Substitutions in a nanobody against a Methylobacterium acetyltransferase-like enzyme

This site asks a binder to cover small hydrophobic side chains and exposed backbone while accommodating the charges of both signs that surround them. Burying such a surface displaces water, and polar groups that lose water generally need new partners. The target is an acetyltransferase-like enzyme of the isoleucine patch superfamily from Methylobacterium, and the binder is a nanobody of 118 residues. All structures and binding effects described here are inferred by computation, not measured.

Target sequence: MTVEIQGNLSANTIVLSEKFRRYSTGSILFTGEGARVEIDGPVTSGDVSLTVGSHASITIGPDCVIGRLSLSAFGAGARIDVGREVGFAGAVSLSTHEGSQISIGARCLIAGDTVFSTSDYHTVFDVTTGERINQAADIRLGEHVWVGARAMVLKGASIGHDSVVGAGSIVTAGFGPNSLIVGNPARLLRSGVGWRH

Starting nanobody: EVQLVESGGGLVQPGGSLTLSCAASGFTSTPKFMAWYRQAPGKKRELVAGIFKSGFQIAMDSVKGRFTISRDNAKNSVYLQMNSLRAEDTAVYYCAADLLHDSYKIYWGQGTLVTVSS

Structure prediction before any mutation:
């Protein structure tokens, strides 16, 4: 098994656990310089693929379980931080742009066919003032959040610990802990909930 | 020497159920992570479900809701309850154990064949 690493390796930092090097497949592409990738001991099934721009960082904490994962981080200061013991139960994509950040707390469970994106990729502007209105914005999940299959978690979303995002939901707002969050756009359906693995 | 021995495979009709068992021996400590993998003909071996010593468990989306993993830490055993079986579940099923602090080695069983056919 191999992880292919490309780009200017002397200008970028890579810290990979031996378990990841030995038992995983995928790719890490550095498109610039001053980037950092750190991956600590995941159990993987499919490919883990990273694309990292100048001065961006990606960290995957210990003991994650990964089905298939794609991470992209662009813009100086961009970060993707995955906490310990996070499960990715199928294909999951995380993307940061414009120096924005995604953080996923420990023990989250992320179902397959889900997308996390801090950016709309294209400018939306007010036609009268010319002002851009859709800047990239961070995404934050607390600990022990369950994200259902085919959900999208978009720029500016914040989801408190122990919350549940219903399958197929599109999350664009902030929600406190212990929330059941459902719909497009996602709304608080019920507070005071919990869930178990 | 570390050994993982699977049992419980066999022929079953679509919609049927099977329980796979795996007994682990020869470990100096309880494995922190145990799992079931499967390999269908012509396909890569894939993770089906895994369970940590702590009880944290995950099933892959392809089997979620149909398969349940469990473990008995006192016996160093892991089980896979397979319900609502489908033809695409036909594969050799492998037990695996991983001592997370020992990142150099994953231990594998010999495999047990599950055939789902009418």
């Amino acid at each position: 098994m191999t992880v292919e690493i490309q780009g200017n390796l002397s200008a970028n930092t890579i810290v990979l656990s031996e378990k990841f090097r030995r038992y995983s497949t995928g790719s890490i592409l550095f498109t610039g310089e001053g980037a950092r990738v750190e991956i600590d001991g995941p159990v993987t099934s499919g490919d883990v693929s990273l694309t990292v721009g100048s001065h961006a960082s990606i960290t995957i904490g210990p003991d994650c379980v990964i089905g298939r994962l794609s991470l992209s981080a662009f813009g100086a200061g961009a970060r993707i931080d995955v906490g310990r013991e996070v499960g990715f139960a199928g294909a999951v994509s995380l993307s940061t742009h414009e120096g924005s950040q995604i953080s996923i707390g420990a023990r989250c469970l992320i179902a397959g066919d889900t997308v996390f994106s801090t950016s709309d990729y294209h400018t939306v502007f007010d036609v009268t003032t010319g002002e851009r209105i859709n800047q990239a914005a961070d995404i934050r999940l607390g600990e022990h959040v369950w994200v259902g299959a085919r959900a999208m978690v978009l720029k500016g979303a914040s989801i408190g610990h122990d919350s549940v995002v219903g399958a197929g939901s599109i999350v664009t707002a902030g929600f406190g802990p212990n929330s059941l969050i459902v719909g497009n756009p996602a709304r608080l359906l019920r507070s005071g909930v919990g869930w178990r693995h | 020497e570390v050994q993982l021995v699977e049992s419980g495979g066999g022929l079953v009709q679509p919609g049927g159920s099977l329980t796979l068992s795996c007994a682990a021996s020869g470990f100096t400590s309880t494995p922190k992570f145990m799992a079931w993998y499967r390999q269908a003909p012509g396909k890569k071996r894939e993770l089906v479900a895994g369970i940590f010593k702590s009880g944290f468990q995950i099933a892959m989306d392809s089997v979620k809701g149909r398969f349940t993993i469990s473990r008995d830490n006192a016996k160093n055993s892991v089980y896979l309850q397979m319900n609502s079986l489908r033809a695409e579940d036909t594969a050799v099923y492998y037990c695996a154990a991983d001592l997370l602090h020992d990142s150099y080695k994953i231990y594998w069983g010999q495999g047990t064949l599950v055939t789902v056919s009418s």

Numbering runs sequentially along each chain and follows no antibody scheme. In the starting model, binder Phe33 in CDR1 and Phe52 and Ile58 in CDR2 converge on target Val65, while framework Met60 and Asp61 lie against target Ala89. CDR3 faces a helical stretch, where binder Asp98 forms a salt bridge with target Lys19. Each trial modifies the incumbent, meaning the best design so far.

In trial 1, with Phe56 to His in place, the binder is predicted to bind worse. This CDR2 phenylalanine rests against target Glu85 and His197. The variant has no reliable pose, so the contacts cannot say why a smaller, more polar ring does poorly. The starting design stays.

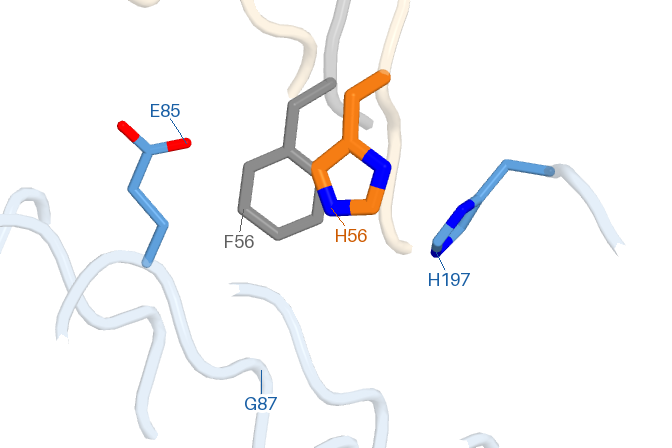
Phe56 to His beside target Glu85, Gly87 and His197, with the old side chain gray, the new one orange and target residues blue. Here and below, any dashes link polar atoms that lie close in one sampled model; the text goes by what most predictions agree on, which may be fewer bonds.

Trial 2 combines Leu100 to Ser and Ser103 to Asp in CDR3, and the pair is predicted to outperform the incumbent. Leu100 has no consistent contact and Ser103 only grazes target Lys19, whereas both replacements hydrogen-bond to that lysine through their backbones. The more polar loop may present its main chain better, though neither substitution can be credited alone. Both carry forward.

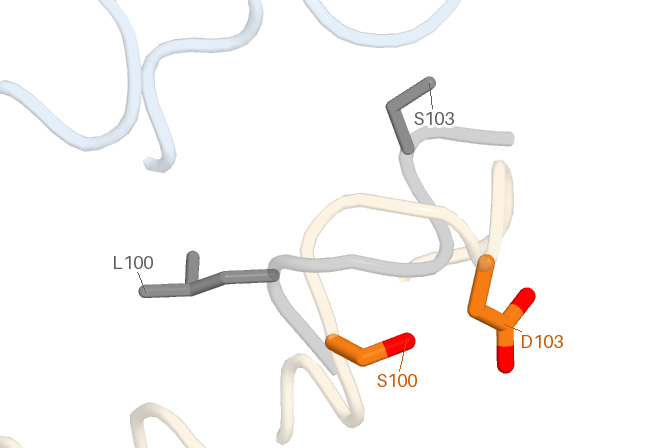
Leu100 to Ser and Ser103 to Asp, with the earlier binder laid onto the variant's pose and no target residue near enough to draw.

For the trial 3 variant, Tyr104 to Asp with Ile106 to Gln, computed affinity improves. The incumbent's Tyr104 only brushes the target helix, while the aspartate sits against target Glu18. Further along CDR3, Gln106 keeps isoleucine's packing and backbone hydrogen bond with target Tyr23, and adds hydrogen bonds to the backbone of target Val43 and Thr44. An amide can satisfy main-chain groups as a hydrocarbon cannot, which may contribute to the joint gain. Both substitutions join the incumbent.

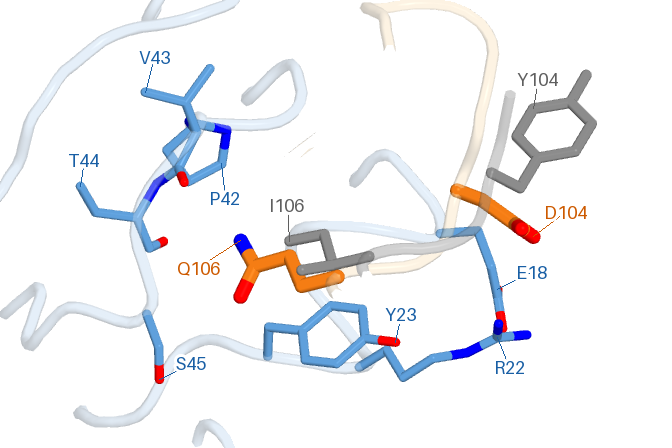
Tyr104 to Asp and Ile106 to Gln, with target Glu18, Tyr23, Val43 and Thr44 among the residues drawn.

In trial 4, Ile58 to Phe with Gln106 to Glu confers greatly diminished predicted binding relative to the incumbent. Ile58 normally nestles among target Val65, Gly87, Ala89 and Leu109, and the variant cannot be placed with confidence. A phenyl ring may crowd that patch, and glutamate lacks glutamine's side-chain hydrogen-bond donor, but the effects cannot be separated. Neither is kept.

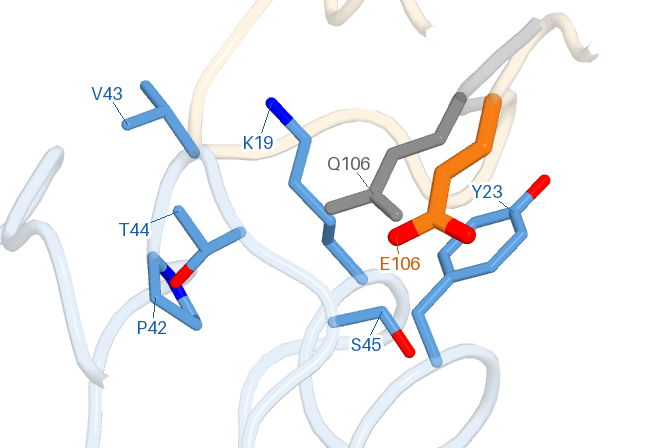
Gln106 to Glu, with the variant laid onto the earlier design's pose near target Tyr23, Val43 and Thr44.

With Ile58 to Ser alone, in trial 5, the binder's hold is expected to loosen sharply. No dependable pose emerges. Serine probably leaves the hydrophobic surface around target Val65 and Leu109 poorly covered and offers it a hydroxyl with little to bond to. Isoleucine stays.

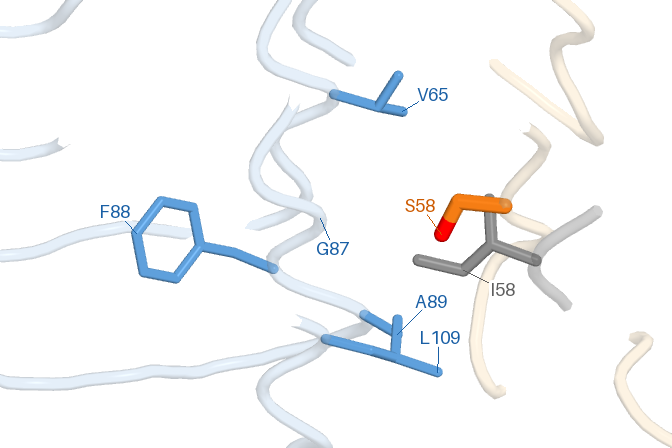
Ile58 to Ser among target Val65, Gly87, Phe88, Ala89 and Leu109.

With Ser100 to Asp and Gln106 to Trp in place, the trial 6 binder is predicted to bind worse. Tryptophan lies against target Tyr23, Val43 and Thr44 and keeps the hydrogen bond to the Val43 backbone, but loses the one to Thr44. Binder positions 100 and 103 also lose their backbone bonds to target Lys19, although binder Asp104 now leans on it. The added packing apparently fails to repay the lost polar contacts, and the pair is dropped.

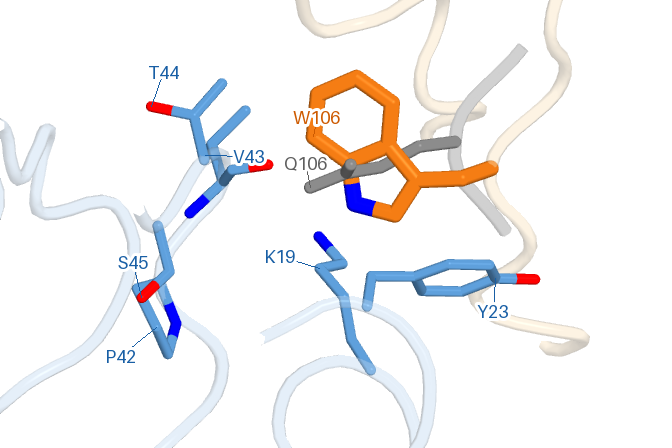
Gln106 to Trp near target Lys19, Tyr23, Val43 and Thr44.

Trial 7's substitutions, Lys32 to Asp and Phe56 to Met, underperform the incumbent in predicted binding. Methionine preserves the contact with target His197. In CDR1, however, Lys32 forms a salt bridge with target Asp63, and the aspartate replacing it finds no stable partner. Charge reversal is the likelier cause, though it is not tested alone. The incumbent stands.

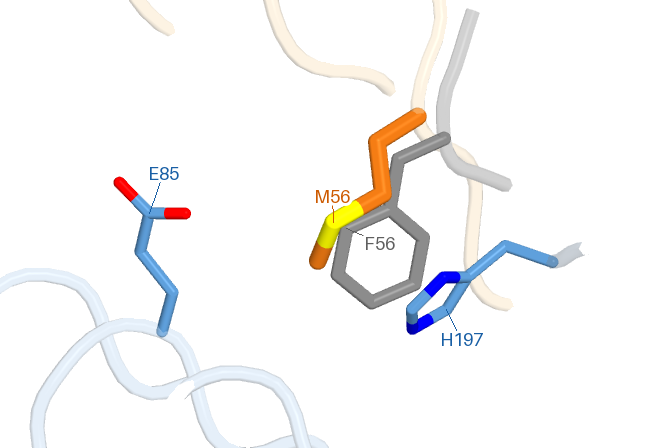
Phe56 to Met beside target Glu85 and His197.

For the trial 8 variant, Ile58 to Phe with Gln106 to Thr, computed affinity declines steeply. Its pose is too uncertain to read. Threonine may be too short to reach the target backbone at Val43 and Thr44, while phenylalanine again brings extra bulk toward target Val65 and Leu109. Both are set aside.

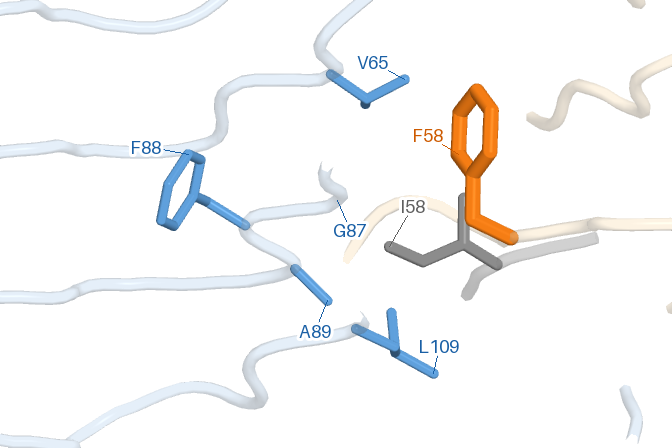
Ile58 to Phe with target Val65, Gly87, Phe88, Ala89 and Leu109.

Judged against the incumbent, Phe33 to Val with Ile58 to Phe, in trial 9, gives much weaker predicted binding. Phe33 covers target Val43, Thr44 and Val65, and valine would offer them less surface. No convincing pose results, and nothing carries forward. Every variant bearing Phe58 fares badly, which suggests a poor fit, although each has another substitution too.

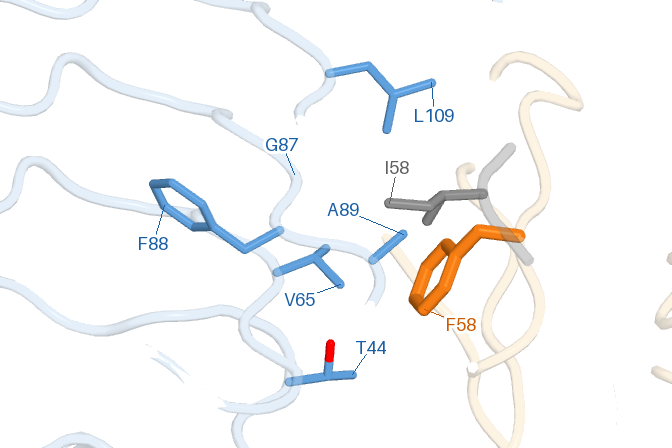
Ile58 to Phe near target Thr44, Val65, Ala89 and Leu109.

When Phe56 to Arg and His101 to Arg are present, in trial 10, the binder's hold is expected to loosen greatly. In the incumbent, Phe56 touches target His197, and His101 in CDR3 skims target Lys19, Asp40, Pro62 and Asp63. The arginines might be too bulky, or be repelled by basic target residues, but without a trustworthy pose the cause remains open. Neither is retained.

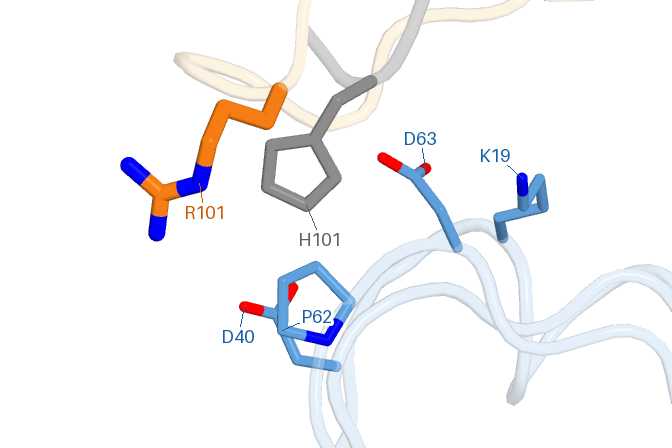
His101 to Arg near target Lys19, Asp40, Pro62 and Asp63.

In trial 11, with Gln106 to Leu in place, the binder is predicted to bind worse. Leucine retains the packing and backbone bond with target Tyr23, but cannot hydrogen-bond to the main chain of target Val43 and Thr44. Because this substitution stands alone, it supports the inference that the amide itself is useful. Glutamine stays.

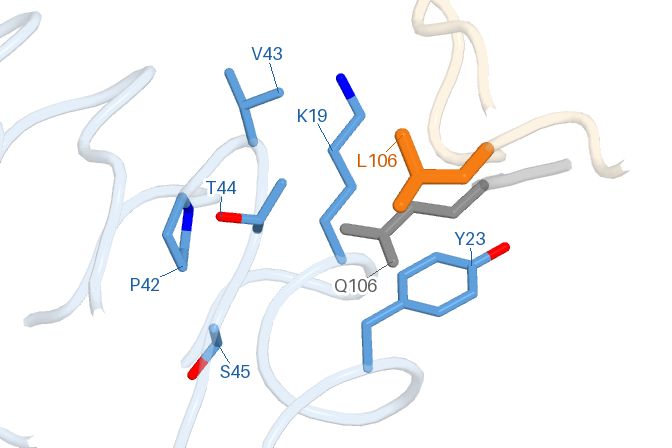
Gln106 to Leu beside target Tyr23, Val43 and Thr44.

Trial 12's substitution, Gln106 to Met, is computed to underperform the incumbent. Methionine keeps the contacts with target Tyr23 and touches target Val43, but the amide's hydrogen bonds are again missing. Elsewhere, binder Phe56 gains contact with target Glu85 and binder Leu47 leaves target Thr44. Similar reach seems insufficient without the polar tip, and the incumbent is unchanged.

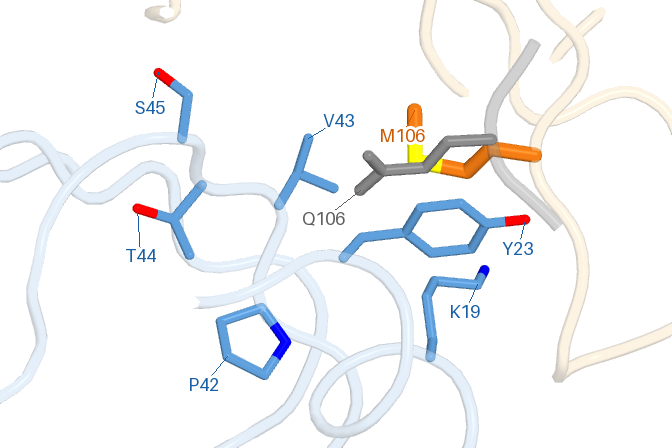
Gln106 to Met beside target Tyr23, Val43 and Thr44.

For the trial 13 variant, Phe52 to Lys with Phe56 to Ile, modelled affinity falls a long way. These CDR2 rings meet the target at Val43 and Val65 and at His197, respectively, and the variant has no credible pose. Putting a charge against the valines is a plausible cost, but its share is unknown. Both substitutions are discarded.

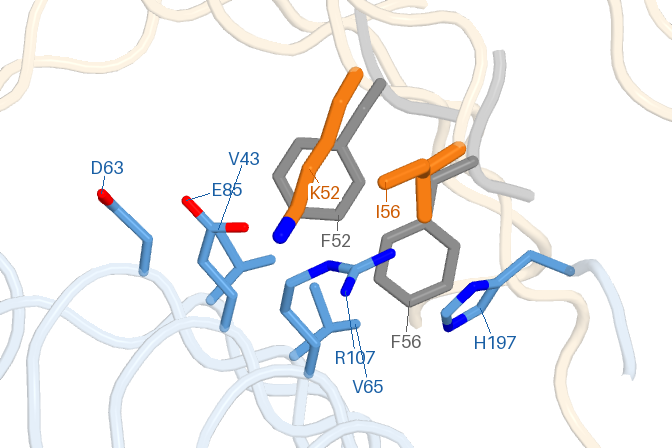
Phe52 to Lys and Phe56 to Ile, with target Val43, Asp63, Val65, Glu85, Arg107 and His197.

In trial 14, Lys32 to His with Asp98 to Met confers far poorer predicted binding than the incumbent shows. The salt bridge to target Asp63 becomes a hydrogen bond from His32, and the one to target Lys19 becomes mere packing by Met98. Binder Phe33 also loses target Thr44 and Val65, and the backbone bonds of CDR3 rearrange. The charge pairs may therefore help to seat the neighbouring hydrophobic contacts. Lys32 and Asp98 remain.

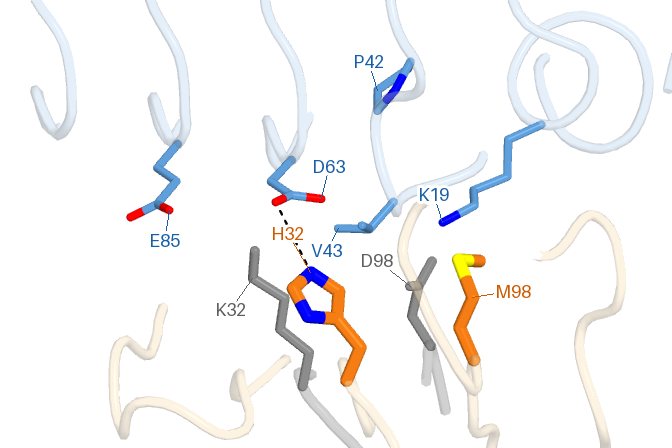
Lys32 to His and Asp98 to Met near target Lys19, Val43 and Asp63.

Provided Phe56 to Asp is present, as in trial 15, the binder's hold is expected to tighten. Aspartate keeps the contact with target His197 and adds a salt bridge to target Arg107, which apparently outweighs the like charge of nearby target Glu85. Other contacts shift as well: binder Phe52 trades target Val43 for Glu85, and binder Leu47 trades packing against target Thr44 for a backbone bond to Ser45. This variant becomes the incumbent.

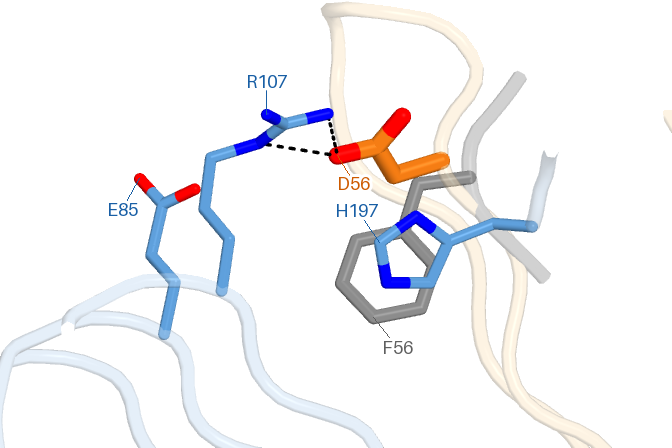
Phe56 to Asp among target Glu85, Arg107 and His197.

With Phe52 to His and Asp98 to Glu in place, the trial 16 binder is predicted to bind far worse. It cannot be positioned reliably. Histidine is a more polar cover for target Val65, and glutamate's extra methylene could misalign the salt bridge to target Lys19. Either or both may be responsible, and neither is kept.

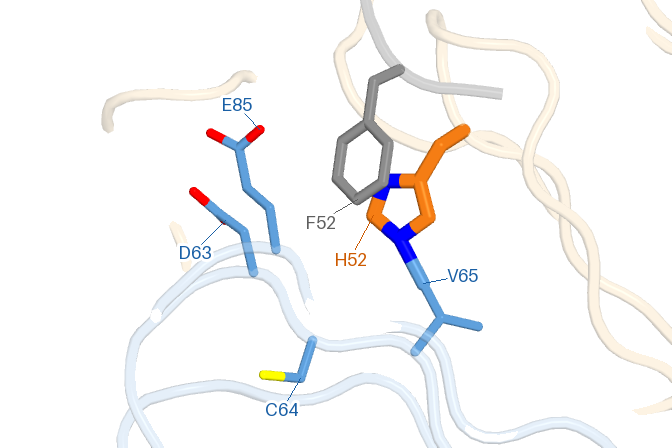
Phe52 to His near target Asp63, Cys64, Val65 and Glu85.

The best design overall is the trial 15 variant, which carries Phe56 to Asp, Leu100 to Ser, Ser103 to Asp, Tyr104 to Asp and Ile106 to Gln. Its predicted binding is far better than the start's, and its interface is modelled with confidence.

Final nanobody: EVQLVESGGGLVQPGGSLTLSCAASGFTSTPKFMAWYRQAPGKKRELVAGIFKSGDQIAMDSVKGRFTISRDNAKNSVYLQMNSLRAEDTAVYYCAADLSHDDDKQYWGQGTLVTVSS

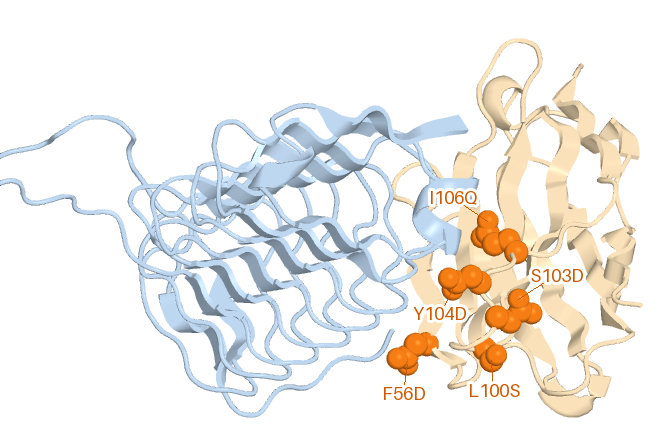
The whole final complex, with the target pale blue, the binder pale orange and side chains that differ from the start as orange spheres.

Against this target, the predictions favor a hydrophobic centre of binder Phe33, Phe52 and Ile58 over target Val65, with the clearest evidence for isoleucine at 58. Around it they favor matched charges: binder Lys32 with target Asp63, binder Asp56 with target Arg107, and binder Asp98 with target Lys19. Framework Lys44, Leu47, Met60 and Asp61 also contact the target but go untested.

In CDR3 the predictions prefer Ser100, Asp103 and Asp104, each introduced as part of a pair, and glutamine over leucine or methionine at 106. The hydrogen bonds from positions 100 and 103 and from the Gln106 amide are not evident in the final model, so those explanations remain tentative. The changes to avoid are a small polar residue at 58, histidine at 56 and a hydrophobic replacement for Gln106, and, on the evidence of paired substitutions, a bulky ring at 58, loss of the phenylalanines at 33 or 52, and disturbance of the salt bridges at 32 and 98.